Editing a nanobody against a Vibrio stress-response A/B barrel protein

Target sequence: MKTYNVFYSVKQGVSSEQVSKLTDEFIAQLRTHELVESAASSRIVNKGNFPEMPDFHLAVNFKDQAQMDASFHTIRLSLMTTYPHADLMRSVADFKVTFSESLSDLPVA

Starting nanobody (the binder): QVQLVESGGGLVQAGGSLRLSCAASGRTYYLGTQGWFRQAPGKEREIVGAINWFPDSTYYADSVRGRVTISRDYAQNTVYLQMNSLKPEDTAVYYCAASTDFSSTIKTEREEFNYWGQGTQVTVSS

Folding the sequences together gives this model.
Amino acid sequence: MKTYNVFYSVKQGVSSEQVSKLTDEFIAQLRTHELVESAASSRIVNKGNFPEMPDFHLAVNFKDQAQMDASFHTIRLSLMTTYPHADLMRSVADFKVTFSESLSDLPVA
Amino acid sequence: QVQLVESGGGLVQAGGSLRLSCAASGRTYYLGTQGWFRQAPGKEREIVGAINWFPDSTYYADSVRGRVTISRDYAQNTVYLQMNSLKPEDTAVYYCAASTDFSSTIKTEREEFNYWGQGTQVTVSS
Repeated sequence: MKTYNVFYSVKQGVSSEQVSKLTDEFIAQLRTHELVESAASSRIVNKGNFPEMPDFHLAVNFKDQAQMDASFHTIRLSLMTTYPHADLMRSVADFKVTFSESLSDLPVA
Repeated sequence: QVQLVESGGGLVQAGGSLRLSCAASGRTYYLGTQGWFRQAPGKEREIVGAINWFPDSTYYADSVRGRVTISRDYAQNTVYLQMNSLKPEDTAVYYCAASTDFSSTIKTEREEFNYWGQGTQVTVSS
């Protein structure tokens, strides 16, 4: 399983409820287009040793590398600059992206 | 995993215009900032401008502000540098660059860029 991780905070003056709504609509759009295996968002409640960590996390899971490559191609062509993704991106103060994969999917030597 | 290929360099008269292209291939969705740098003879490589993937944020060096525009084509994975009102001091090798530091913060320092093209010569004659 391959995961696209986005960490973000809400812009000053923007409601966190509105950002949560946009995130849920984006997740629903991804599921309706069958672009992802699963997705979930969460609030980061303890930043530990990372005081610069944003407040929220979106995890988008893909079955494999092939689904991720194909899905990013579709997202870039069709969804990147439209509602709800475009509106979501205008509502966040910062974001950071990283990619991860499940250890259980790694080849056995 | 990402390759960058510049095109569009050449010889142009002062006051003229030129558009450089940077085609990216591979897993370009790992990229945060793409930019253009230049190096004139005897000088250090300097930023010309940069663009984040999204939202549309751009940076332009003071020496070119008002004369250049960076744009991108998502479908072709291509970033363009449109240069207008060219001056002899714009003569340099122009490099396309990309950063895997994928965030809302636009990158402008050479050390923050992981991928580089081979460079394309721009020569502005008087």

The site spans helical target residues (Gln65, Met68, Asp69, Phe72, Arg76, Met89), loop residues (Met80, Thr81, Asp94, Phe95) and strand residues (Lys96, Val97, Phe99). All structures and outcomes here are computed predictions, never measurements. Numbering runs sequentially along each chain, without an antibody scheme. Each round edits the binder's parent sequence, the best so far, which changes only where stated.

1. Do Y29R, F102H and S104R together improve binding? Tyr29 in CDR1 hydrogen-bonds to target Gln65 and Asp69 and lies against Met68, Phe72 and Phe99. In CDR3, Phe102 and Ser104 pair backbones with target Val97 and Phe95. Result: No, predicted binding is far worse. No reliable complex emerges, and the edits cannot be judged separately.

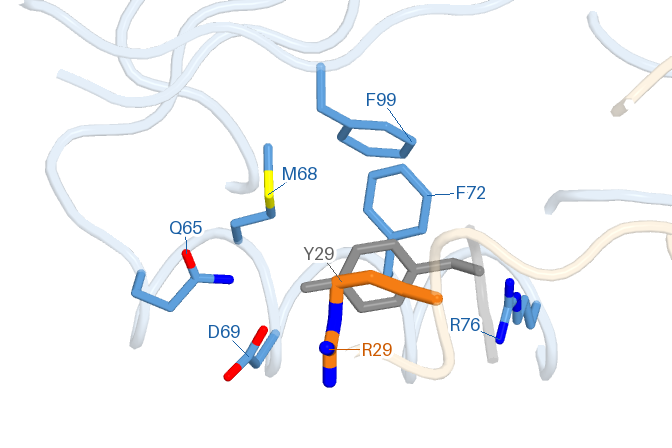
Y29R near target Gln65, Asp69 and Phe72, with the old side chain gray, the new one orange and target residues blue. Dashes in these pictures mark polar contacts in a single prediction; the text goes by what most predictions agree on, which may be fewer bonds.

2. Does R27Y favour binding or disfavour it? Arg27 in CDR1 touches target Gln65 and forms a salt bridge with Asp69. Result: It strongly disfavours predicted binding. The binder's placement becomes uncertain, probably because neutral tyrosine cannot replace the charge pairing.

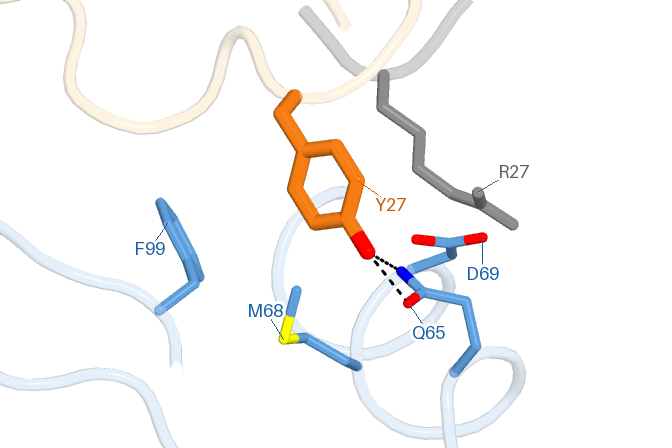
R27Y near target Gln65 and Asp69.

3. Does binding rise after S104W? Ser104 touches target Asp94 and hydrogen-bonds to Phe95's backbone. Result: No, predicted binding falls. Trp104 rests on target Met89 and Phe95, but the backbone bonds from binder positions 102 and 104 disappear. The bulky indole likely pushes CDR3 off the strand.

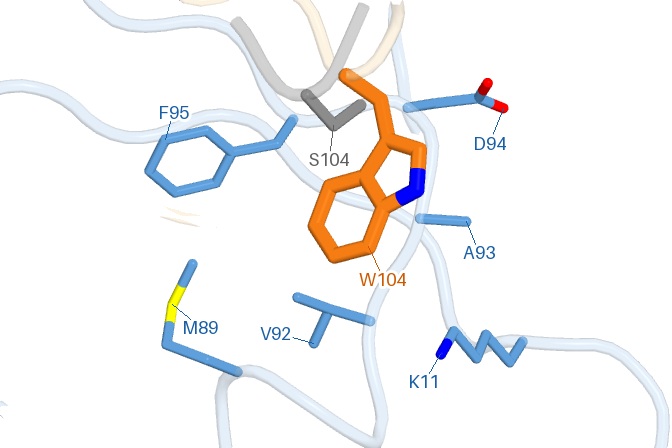
S104W near target Met89, Asp94 and Phe95.

4. Does Y29S disrupt association? Tyr29 supplies both a ring against the target's helix and hydrogen bonds to Gln65 and Asp69. Result: Yes, modelled association suffers badly. Ser29 keeps only the Asp69 bond and Phe72 contact, and binder Ser104 loses its backbone pairing. Serine seems too small to fill this hydrophobic patch.

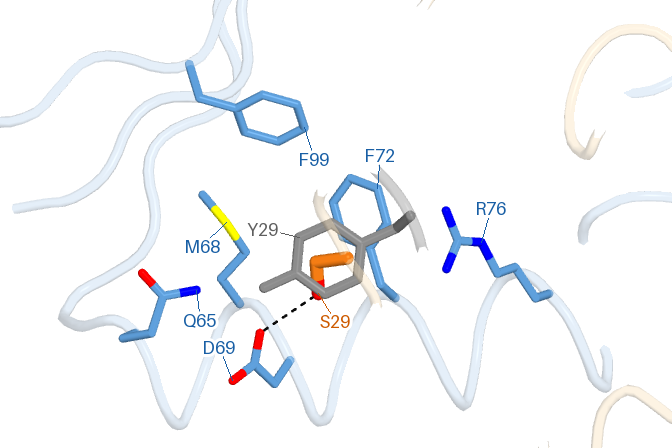
Y29S near target Met68, Asp69 and Phe72.

5. Is the Y29T, Y30G, F102D variant a poorer binder than the parent sequence? Tyr29 and Tyr30 both touch target Phe99, while Phe102 covers Phe95 and Val97. Result: Yes, it is predicted to be much poorer. No dependable pose is found, plausibly because three aromatic rings leave a largely nonpolar surface together.

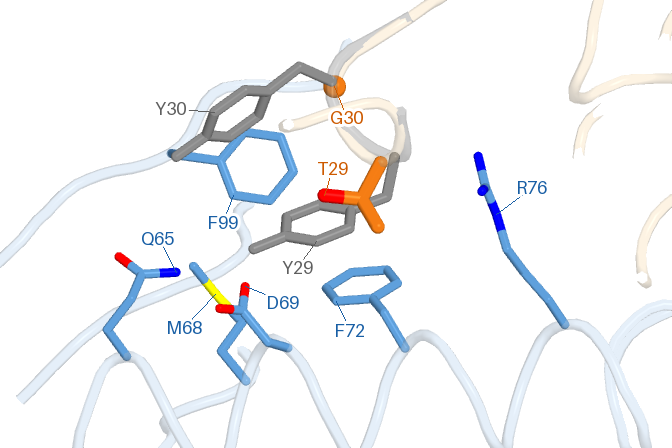
Y29T and Y30G overlaid on the parent's pose, near target Phe72 and Phe99.

6. Does F102I make the nanobody bind better? Phe102 lies against target Phe95 and Val97, pairing backbones with the latter. Result: Yes, predicted binding goes up, and this becomes the parent sequence. Ile102 keeps the pairing and touches Val97 and Phe99, while binder Trp53 gains target Met80. A β-branched hydrophobic residue probably suits this strand-like position.

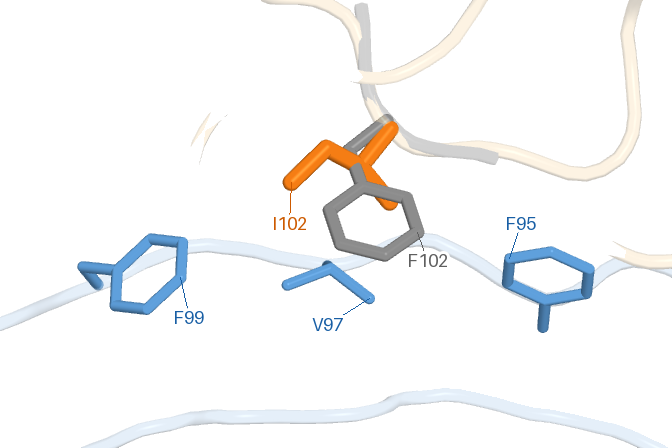
F102I near target Phe95, Val97 and Phe99.

7. Do W53A, P55Q and S104H favour binding or disfavour it? In CDR2, Trp53 touches target Arg76 and Met80, and Pro55 now has no lasting contact. Ser104 pairs with target Phe95. Result: Neither, the prediction suggests. Ala53 loses contact, Gln55 hydrogen-bonds to the backbone of target Met89 and Val92, and His104 preserves the pairing. Gains may offset losses.

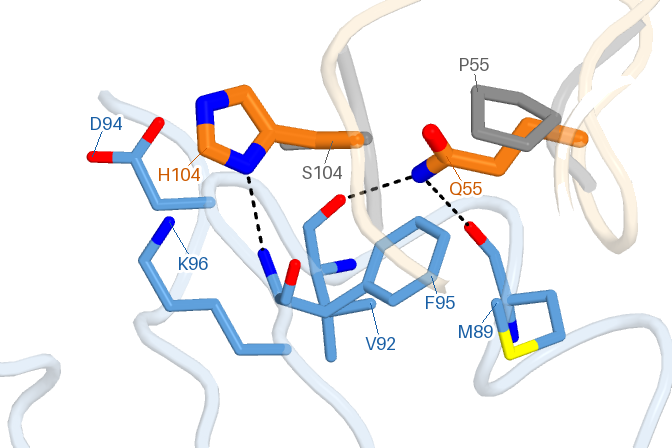
S104H and P55Q near target Met89, Val92 and Phe95.

8. Does binding rise after Y29H, W53L and P55V? Tyr29 bonds to target Gln65 and Asp69, Trp53 meets Arg76 and Met80, and Pro55 has no stable partner. Result: No, computed binding falls. His29 keeps the ring contacts and Asp69 bond but misses Gln65. Leu53 only grazes target Met80, and Val55 reaches Phe95. Either loss could contribute.

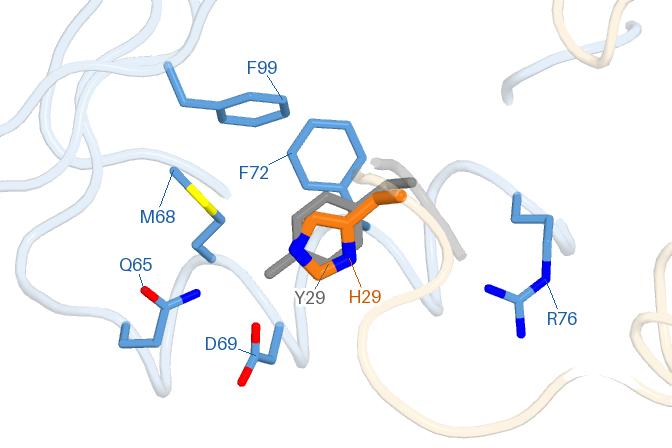
Y29H near target Gln65, Asp69 and Phe72.

9. Does Y29A disrupt association? Tyr29's ring sits against target Met68, Phe72 and Phe99. Result: Yes, severely, in the prediction. Ala29 retains Phe72 and gains a backbone bond to target Arg76. Binder Tyr30 picks up Met68, Asp69 and Phe72, but apparently cannot stand in for its neighbour.

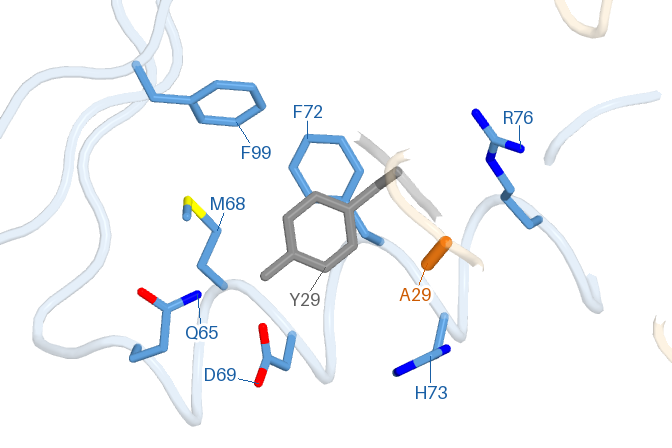
Y29A near target Met68, Phe72 and Arg76.

10. Is the F54M variant a poorer binder than the parent sequence? Phe54 in CDR2 leans on target Met89. Result: No, it is predicted to be about equivalent. Met54 makes the same contact, suggesting that a ring is not required here.

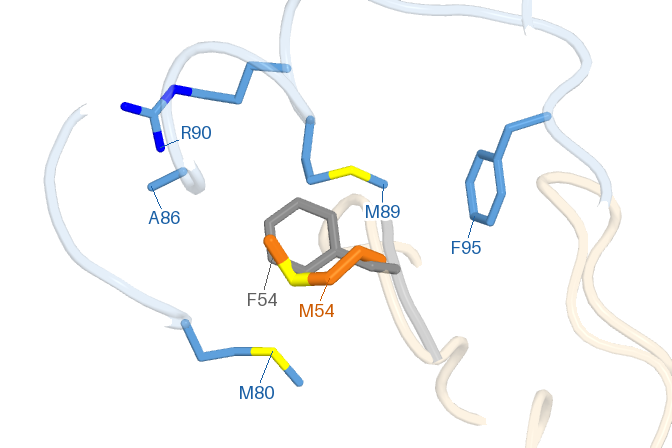
F54M near target Met89 and Phe95.

11. Do Y29L, F54H and S103R improve binding? Tyr29 bonds to target Gln65 and Asp69, Phe54 touches Met89, and Ser103 in CDR3 touches Lys96. Result: No, modelled binding is much worse, with no trustworthy pose. Losing Tyr29 may suffice, though arginine beside the target's lysine could add repulsion.

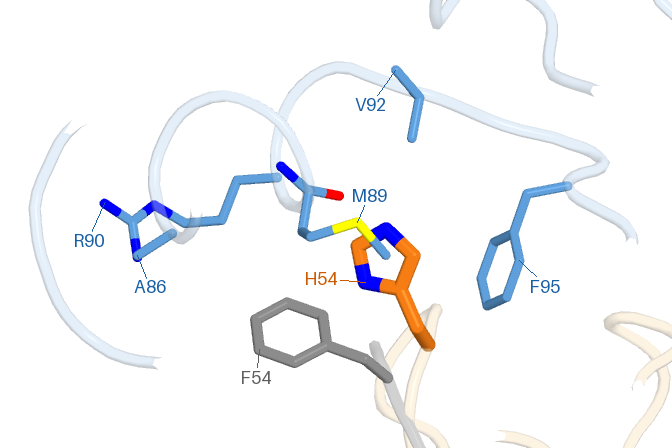
F54H overlaid on the parent's pose, near target Met89 and Phe95.

12. Does Y29F favour binding or disfavour it? Tyr29 hydrogen-bonds to target Gln65 and Asp69, and this edit removes only its hydroxyl. Result: It disfavours predicted binding. Phe29 still covers target Met68, Phe72 and Phe99 but makes neither bond. The drop is milder than with serine or alanine, implying that ring and hydroxyl both contribute.

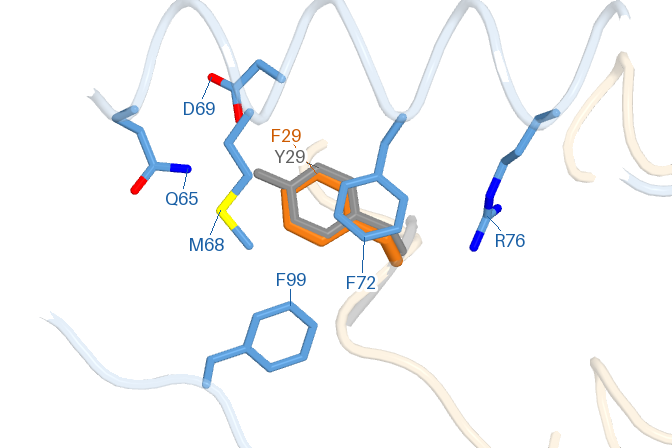
Y29F near target Gln65, Asp69 and Phe99.

13. Does binding rise after Y29F, P55Y and I102V? Tyr29 bonds to target Gln65 and Asp69, Pro55 lacks a regular contact, and Ile102 touches Val97 and Phe99. Result: No, expected binding falls. Phe29 again loses both bonds, which could alone explain this. Val102 no longer reaches target Phe99, while Tyr55 gains Phe95 and a bond to Val92's backbone.

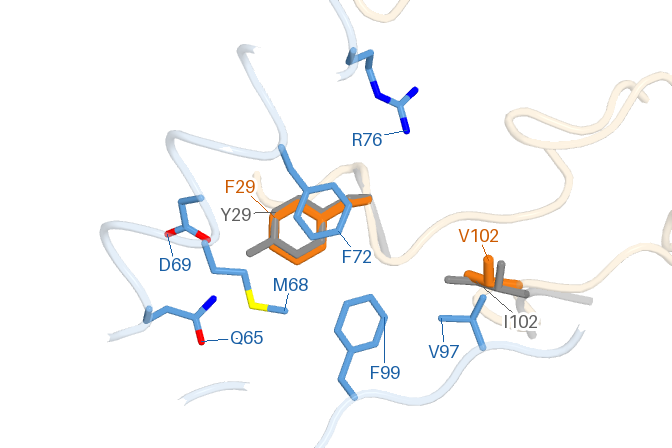
Y29F and I102V near target Asp69, Val97 and Phe99.

14. Do F54Y, P55A and D101I disrupt association? Phe54 touches target Met89, while Pro55 and CDR3's Asp101 hold no consistent contact. Result: No, predicted association is promoted, and this becomes the parent sequence. Tyr54 and Ala55 both meet target Phe95, and framework Tyr74 gains target Arg76. Ile101 stays out of steady contact. Better coverage of Phe95 may help, but no edit can be credited alone.

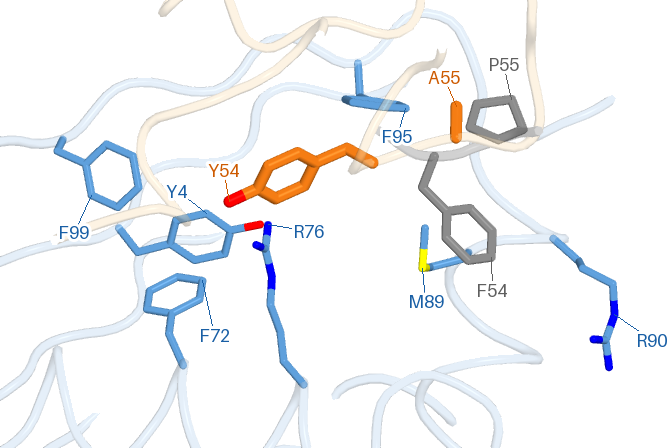
F54Y and P55A near target Met89 and Phe95.

15. Is the T28Y, Y29I, S104Y variant a poorer binder than the parent sequence? Thr28 in CDR1 hydrogen-bonds to target Arg76, Tyr29 to Gln65 and Asp69, and Ser104 to Phe95. Result: Yes, far poorer by prediction. No convincing pose forms, possibly because CDR1 and CDR3 are disturbed together.

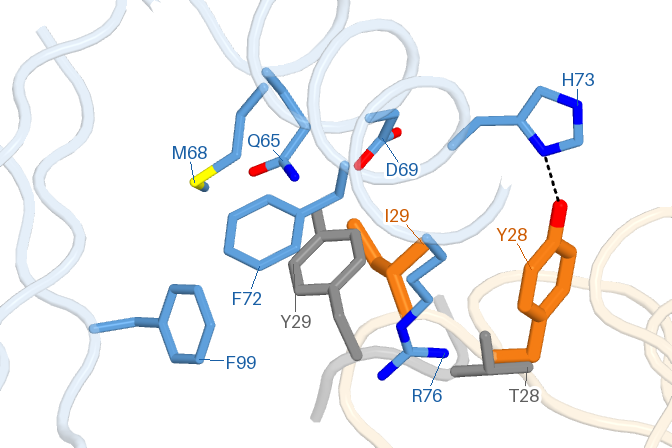
Y29I and T28Y near target Asp69, Phe72 and Arg76.

16. Do Y54F, A55P and I102Q improve binding? Tyr54 and Ala55 touch target Phe95, and Ile102 touches Val97 and Phe99. Result: No, computed binding is far worse. Phe54 moves to target Met80, His85 and Met89, Pro55 keeps Phe95, and Gln102 retains Val97 but loses Phe99. Earlier parents carry Phe54 and Pro55, so polar glutamine on a hydrophobic surface is the likeliest cause, though it is not tested alone.

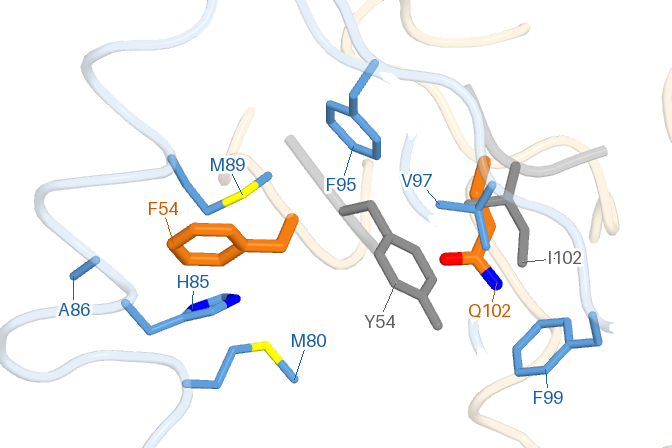
Y54F and I102Q near target Met89, Phe95 and Val97.

The best design, from round 14, carries F54Y, P55A, D101I and F102I. It is predicted to bind far better than the start, with a confidently modelled interface.

Final sequence: QVQLVESGGGLVQAGGSLRLSCAASGRTYYLGTQGWFRQAPGKEREIVGAINWYADSTYYADSVRGRVTISRDYAQNTVYLQMNSLKPEDTAVYYCAASTIISSTIKTEREEFNYWGQGTQVTVSS

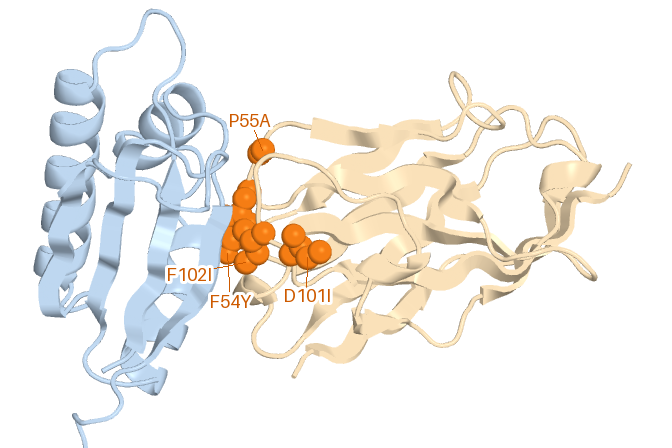
The whole final complex, target pale blue and binder pale orange, with side chains changed from the start as orange spheres.

Against the target's helix, the predictions favour Arg27 to pair with Asp69, and Tyr29 to cover Met68, Phe72 and Phe99 while bonding to Gln65 and Asp69. Along the target's strand, they favour hydrophobic isoleucine at binder position 102 and a residue at 104, such as serine, that preserves backbone pairing with Phe95. CDR2 appears more forgiving, with Tyr54 and Ala55 against target Phe95 in the best design. The predictions argue against replacing Tyr29, removing the charge at 27 or placing tryptophan at 104, and less directly against polar side chains at 102.